Mutations in a nanobody directed at an EssD-like domain

A histidine on a β-strand, surrounded by glutamates, marks the binding site on the target, a type VII secretion system EssD-like domain-containing protein from Bacillota. The binder is a 114-residue nanobody. All structures and binding effects here come from computational models, and none is an experimental finding.

Target sequence: MKRNIEDLEDEVDETKENDDHFQSTYRLKENYEYEKNGYHYETDSKGRIKEASGVLHLGEGKRYGNHQLEAGHEDRKENDEGGHIIASRFEGSGKIDNLVAMDKGLNRNEYKALEESWVKDISEGKKVDVDIKMIYKGESERPDRFRISYRIENENGDVKYYSKTFRNGG

Starting nanobody: DVQLQESGGGLVQAGGSLRLSCAASGSLSSFAYMGWWRQAPGKEREFVARIFPLGRTNLADSVKGRFTISIDSAENTLALQMNRLKPEDTAVYYCFAKRGREYWGQGTQVTVSS

The two are predicted to dock like this:
Amino acid sequence: MKRNIEDLEDEVDETKENDDHFQSTYRLKENYEYEKNGYHYETDSKGRIKEASGVLHLGEGKRYGNHQLEAGHEDRKENDEGGHIIASRFEGSGKIDNLVAMDKGLNRNEYKALEESWVKDISEGKKVDVDIKMIYKGESERPDRFRISYRIENENGDVKYYSKTFRNGG
Amino acid sequence: DVQLQESGGGLVQAGGSLRLSCAASGSLSSFAYMGWWRQAPGKEREFVARIFPLGRTNLADSVKGRFTISIDSAENTLALQMNRLKPEDTAVYYCFAKRGREYWGQGTQVTVSS
């Protein structure tokens, strides 16, 4: 498994105590709902993150290299990264409670471009609500695709709705 | 700063229906999510339902298929439609909203007689 060189500066999470939604350091409770850093998540019967929702806010989250490497577990592909469901620039958690195995090309291109557009929207005073669904096939702990819905409210109160689907190729 | 006001509670026979409403002092779209919690005598407050601006909803297992949570955009109110009510649904129902802080209403009594 190749590690992104730029991730070598990430911290290692050595704390013994985890939030209630962790079953163990790198595993989440099954059929569980949790809130982290203002974002609401749900896991399925396999402990896989199936949905994340919230109002995006700007900030900087910490990155944890050990958590990023564990995303996707044995279903992680060679060129996958521990992709944030909610980016760190929105204060998305850097732990496995907000990471999935994500194709490097998707993570660095299409997904990132969408995140950048949201940063711009928020910087212009708009409100951005997101709902991100991870769609899995069978028993795989690697998402097959991402279905992203978002709602942008302008300062004058006008609201527009958007939807995008990204295949997690590679 | 944010005030939530419930209405629609009351006495109803088992099998009947009630619709609860919650008005907020500001736009409902300003919250990350809203919902309903309830508290029966001698019990802890328990989750009933929540709704997000993009339409995601979650319901407690005990009310799935019987209760529906929705936002009435025209009235700027959160609603809880409660069908096929059971005596076990008897409780004070609280409107809840999250926007960084948690906001709670004063509660409305729902009593389901057998």

Numbering is sequential along each chain and follows no antibody scheme. Initially, binder R50, F52 and R56 in CDR2 gather around that histidine, target H40, while binder P53 and L54 rest on the strands around target D129. CDR1 reaches target K127 and E35, and CDR3 also meets E35. Each candidate mutates the current lead, beginning with this design, and is compared with it.

S30D/P53I is predicted to be helpful and becomes the current lead. In CDR2, isoleucine keeps proline's packing against target D129 and adds R151. In CDR1, serine only grazes target K127, and the new aspartate lies near the like charge of target E153. The added packing may outweigh that repulsion, but neither mutation is tested alone.

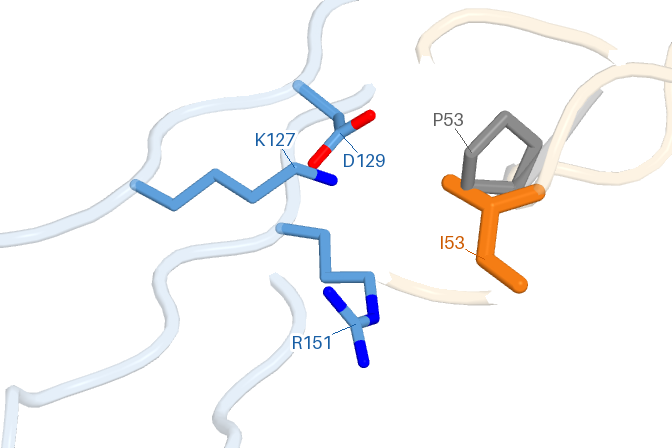
P53I beside target K127, D129 and R151, with the old side chain gray, the new one orange and target residues blue, as in all close-ups. Dashes in these pictures mark polar contacts in a single prediction; only those that persist from model to model count as bonds in the text.

F52G comes out far behind in the prediction. The binder's phenylalanine lies against target H40 and S53, and glycine leaves no side chain to cover them. The model finds no reliable binding arrangement, so new contacts cannot be described.

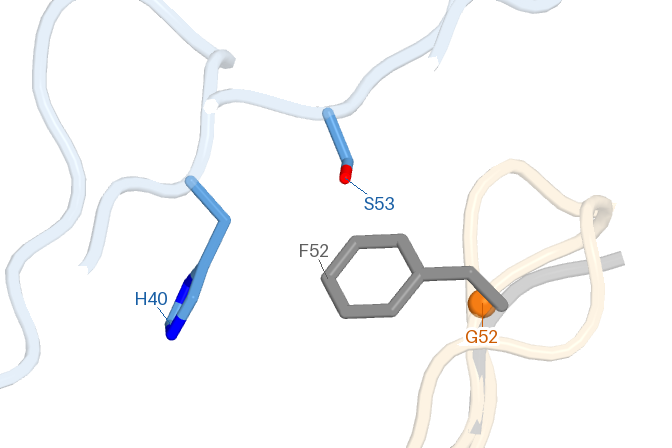
F52G laid onto the lead's pose, with target H40 and S53.

I53W is predicted to be very harmful. Isoleucine sits against target D129 and R151, whereas the tryptophan variant cannot be placed with confidence. The large indole may not fit there.

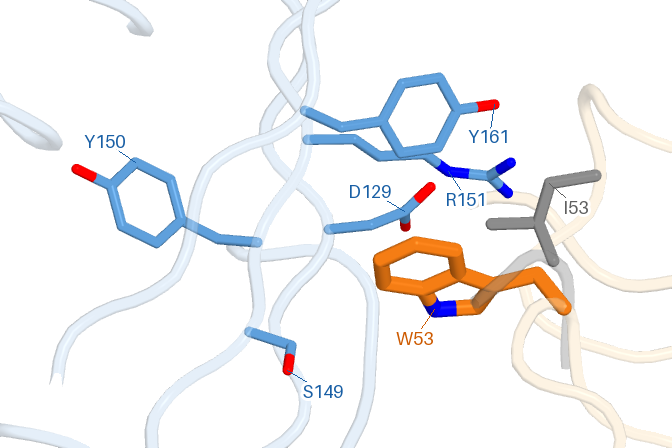
I53W with target D129, S149, Y150, R151 and Y161.

F52L also falls far behind in the prediction, with no dependable pose. Leucine is still hydrophobic, so together with the glycine result this suggests that target H40 and S53 favor the broad, flat face of an aromatic ring.

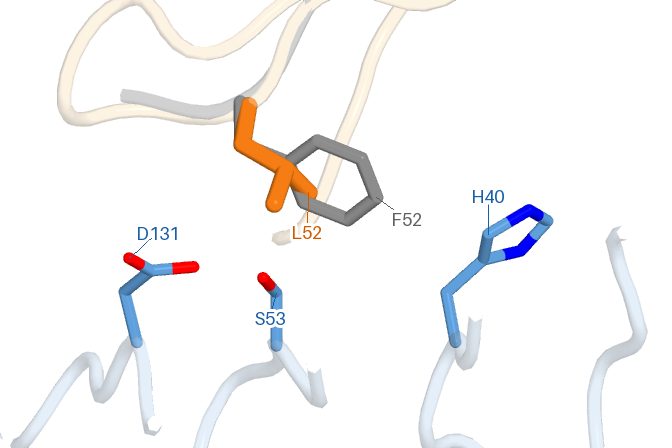
F52L laid onto the lead's pose, with target H40, S53 and D131.

For N58E, the prediction is strongly unfavorable. The binder's asparagine hydrogen-bonds to target E33 and E42. Glutamate cannot donate such bonds and would bring negative charge to two acids, which may explain why no clear pose emerges.

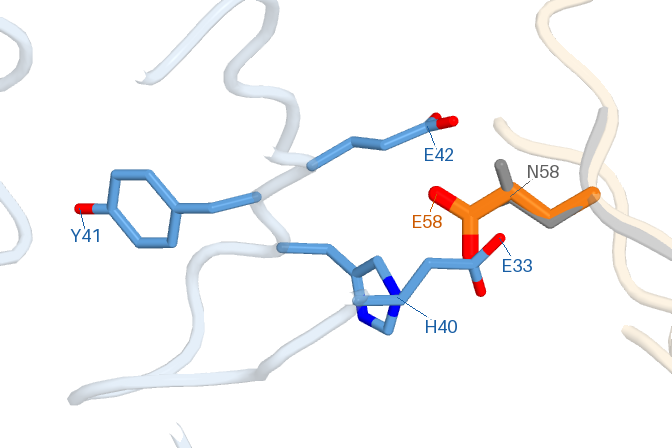
N58E laid onto the lead's pose, with target E33, H40, Y41 and E42.

Y33R/R50G is predicted to be severely harmful, and its placement is uncertain. In the lead, binder Y33 hydrogen-bonds to target E35, while binder R50 forms a salt bridge with target E33 and both hydrogen-bonds to and packs against H40. Either mutation, or both, could be responsible.

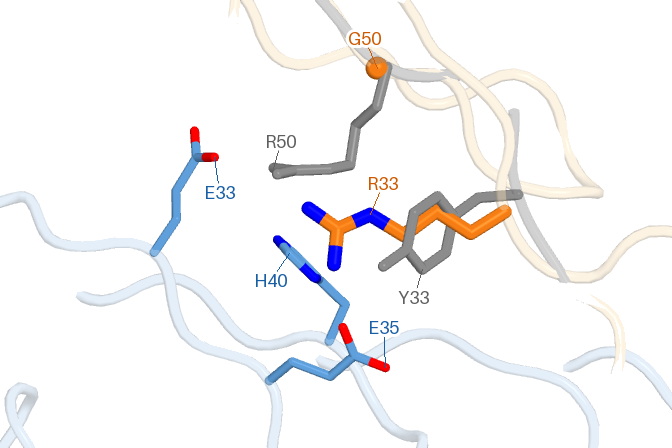
Y33R/R50G laid onto the lead's pose, with target E33, E35 and H40.

N58L comes out behind in the prediction. Leucine still touches target E33 but gives up the hydrogen bonds to E33 and E42, and binder R50 stops packing against target H40. Both replacements at this position remove a hydrogen-bond donor, and leucine is perhaps the milder because it adds no charge.

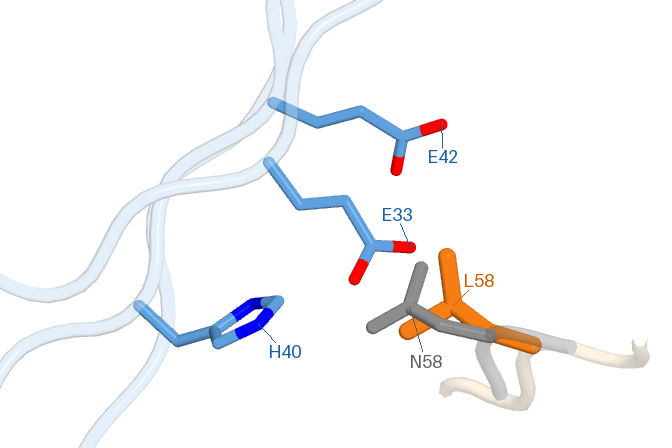
N58L with target E33, H40 and E42.

R50S/L54E is expected to do major harm and yields no trustworthy complex. It removes the arginine that pairs with target E33, along with a leucine nestled among target D129, V130, D131, Y150, R151 and Y161. Glutamate seems ill suited to a spot beside two aspartates, although the two effects cannot be separated.

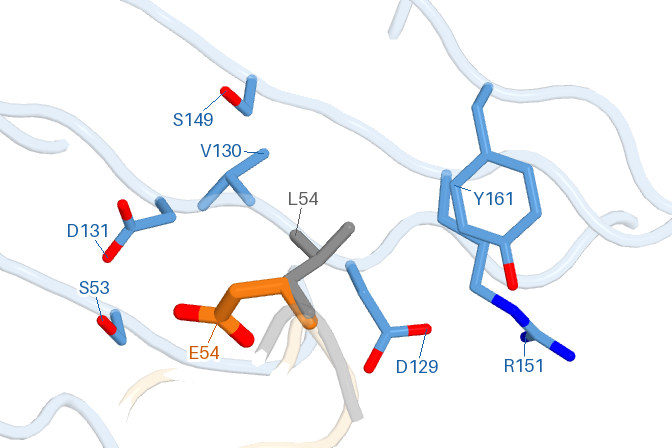
L54E laid onto the lead's pose, with target S53, D129, V130, D131, S149, R151 and Y161.

R50T lands far behind in the prediction, without a settled pose. This mutation isolates the arginine's contacts with target E33 and H40. Threonine is short and neutral, as are the glycine and serine tried earlier, so the position probably needs reach and positive charge.

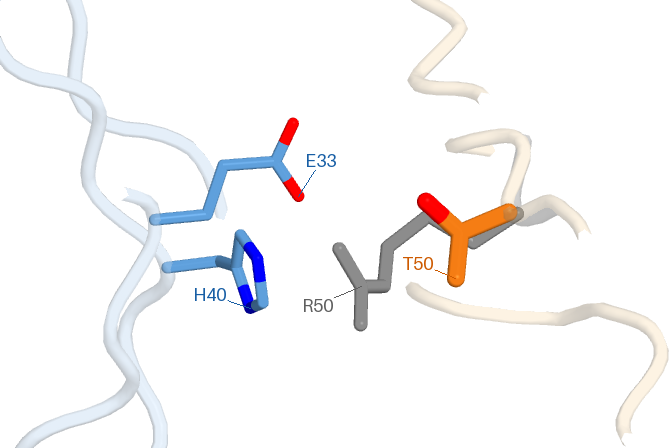
R50T laid onto the lead's pose, with target E33 and H40.

Y33N/F52A is predicted to be very harmful, and the model cannot dock it convincingly. The pair removes the tyrosine bonded to target E35 and the ring covering target H40 and S53. Given the other results at binder position 52, alanine could suffice to explain the loss, leaving the effect of Y33N unknown.

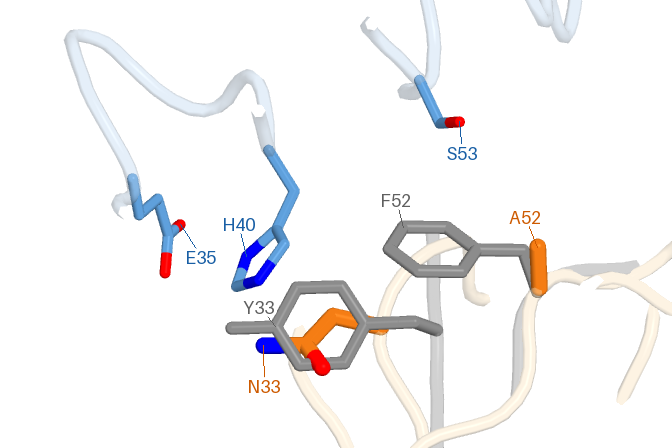
Y33N/F52A laid onto the lead's pose, with target E35, H40 and S53.

A32N comes out far ahead in the prediction and joins S30D/P53I in the current lead. This CDR1 alanine only brushes target V55. Asparagine hydrogen-bonds to target E35 and the G38 backbone and packs against H40, so its amide appears to use polar partners that a methyl group cannot.

Neighboring contacts change too. Binder S27 gains a hydrogen bond to target K127, binder S29 trades its backbone bond to that lysine for a side-chain bond, and binder D30 forms a salt bridge with it. Binder Y33 and R50 lose their hydrogen bonds to target E35 and H40, respectively. The benefit may therefore reflect a better seating of the whole loop.

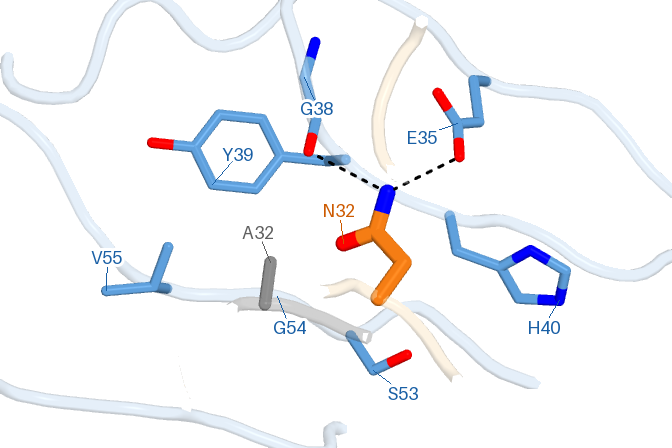
A32N with target E35, G38, Y39, H40, S53, G54 and V55.

R56N is predicted to be highly harmful. The CDR2 arginine forms salt bridges with target E42 and E51, whereas asparagine hydrogen-bonds to target S53 and touches D131. The pose shifts, with binder N32 losing target E35 and H40, and binder S27 losing target K127. New contacts from binder Y33, R50 and F52 apparently do not make up for these losses.

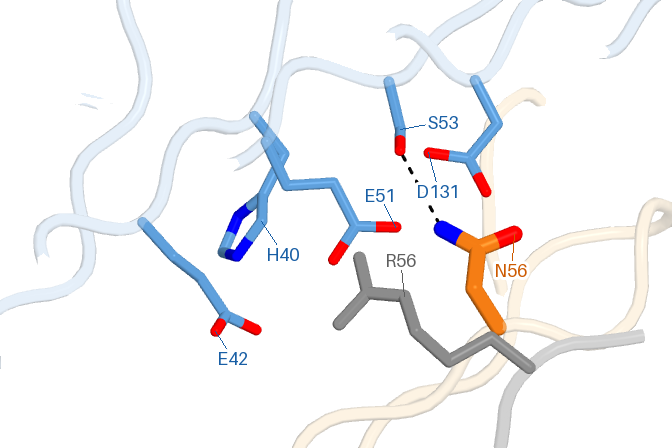
R56N with target H40, E42, E51, S53 and D131.

S29A, a change of one hydroxyl group, falls far behind in the prediction. Serine hydrogen-bonds to target K127, which alanine reaches only through its backbone. Binder S27 also loses its bond to K127, and binder R99 in CDR3 loses one to the target G38 backbone. The hydroxyl may help hold the wider arrangement in place.

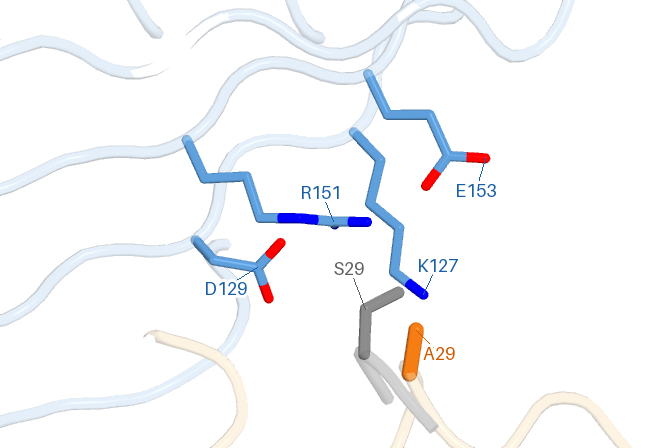
S29A with target K127, D129, R151 and E153.

With I53Y, the predicted harm is large and no credible pose is found. As with tryptophan, an aromatic ring seems too bulky for the space that isoleucine fills against target D129 and R151.

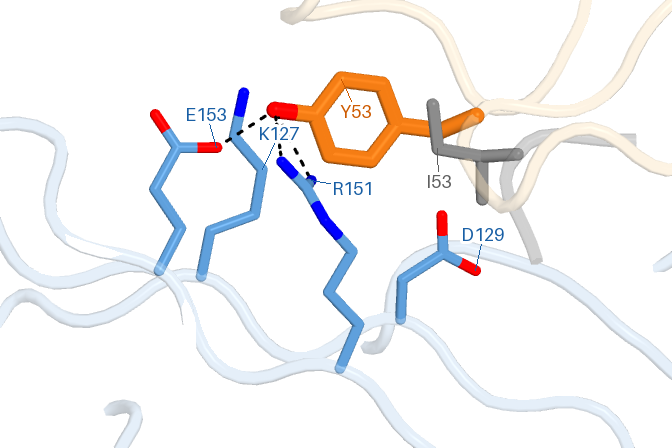
I53Y with target K127, D129, R151 and E153.

N32S/I53P comes out far behind in the prediction, with its binding position unresolved. Serine may be too short to reproduce asparagine's contacts with target E35, G38 and H40. Proline restores the starting residue, which touched target D129 but not R151. The loss cannot be assigned to either mutation alone.

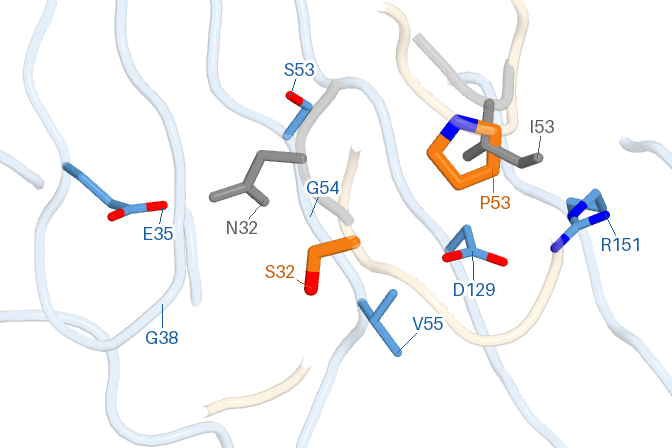
N32S/I53P with target E35, G38, S53, G54, V55, D129 and R151.

I53L is predicted to be harmful, though less so than the aromatic replacements. Leucine packs against target D129 and R151 just as isoleucine does. Binder L54 gains contact with D129, while binder S27 loses its bond to target K127. These contacts do not fully explain the result, but isoleucine's β-branched shape may suit the loop better.

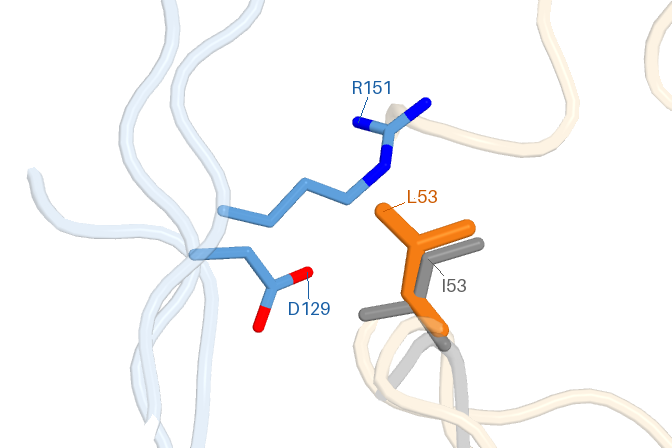
I53L with target D129 and R151.

The prediction puts R56Y/R99L far behind and offers no reliable complex. The mutations remove the salt bridges to target E42 and E51 and the CDR3 hydrogen bonds to target H57 and the G38 backbone. Losing charge at position 56 is a plausible cause, as with R56N, so the importance of binder R99 remains open.

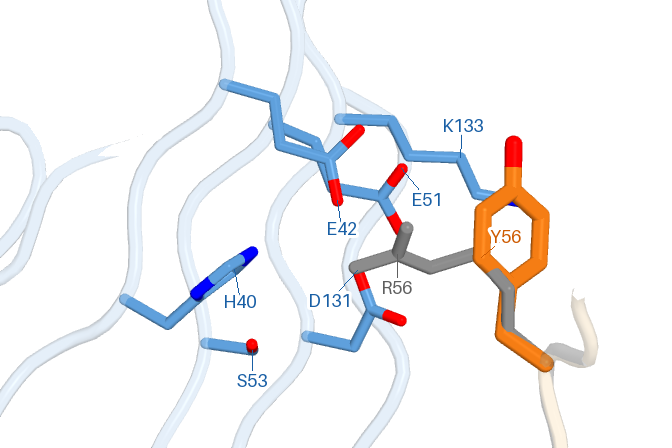
R56Y laid onto the lead's pose, with target H40, E42, E51, S53, D131 and K133.

L54Y is predicted to be very harmful. Leucine fits among target V130, D131, S149, Y150, R151 and Y161, while the tyrosine variant has no well-defined pose. This patch probably favors a compact nonpolar side chain over a long ring or, as in the earlier pair, an acid.

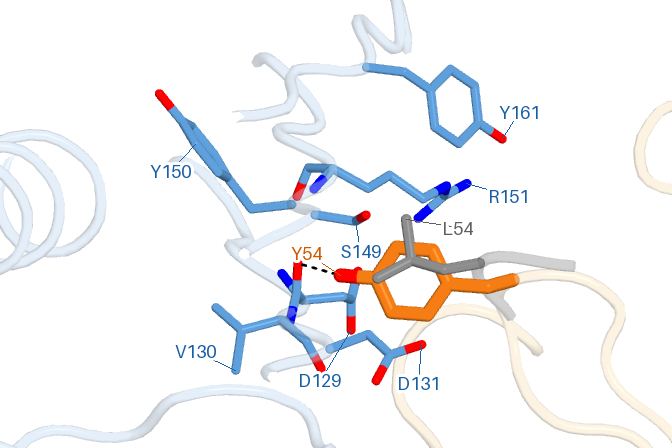
L54Y with target D129, V130, D131, S149, Y150, R151 and Y161.

The best design overall carries S30D/A32N/P53I. It comes out far ahead of the starting nanobody in the prediction, and its modelled interface is moderately confident.

Final nanobody: DVQLQESGGGLVQAGGSLRLSCAASGSLSDFNYMGWWRQAPGKEREFVARIFILGRTNLADSVKGRFTISIDSAENTLALQMNRLKPEDTAVYYCFAKRGREYWGQGTQVTVSS

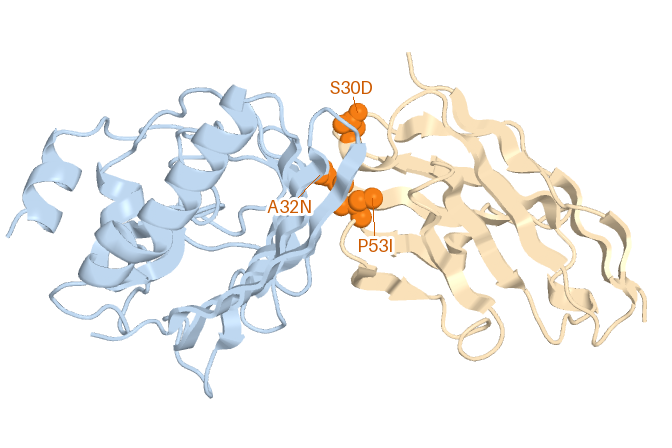
The whole final complex, with the target pale blue, the binder pale orange and side chains that differ from the start as orange spheres.

Against this target, the predictions favor positive charge facing the glutamates: binder R50 pairs with target E33 and E42, binder R56 with E42 and E51, and binder K98, which is never varied, with E35. Around target H40, they favor phenylalanine at binder position 52 and asparagine at 32, whose amide also reaches target E35 and G38. Medium-sized aliphatic side chains suit the neighboring strands, with binder I53 against target D129 and R151 and binder L54 in the patch extending to target Y161. Target K127 is met by binder S27, S29 and D30, of which only S29 is tested alone.

The predictions disfavor aromatic bulk at binder positions 53 and 54, loss of the ring at 52 or the hydroxyl at 29, and short neutral replacements for the arginines at 50 and 56. They also favor keeping asparagine over leucine or, especially, glutamate at binder position 58, although that evidence predates A32N and the residue is not among the final contacts.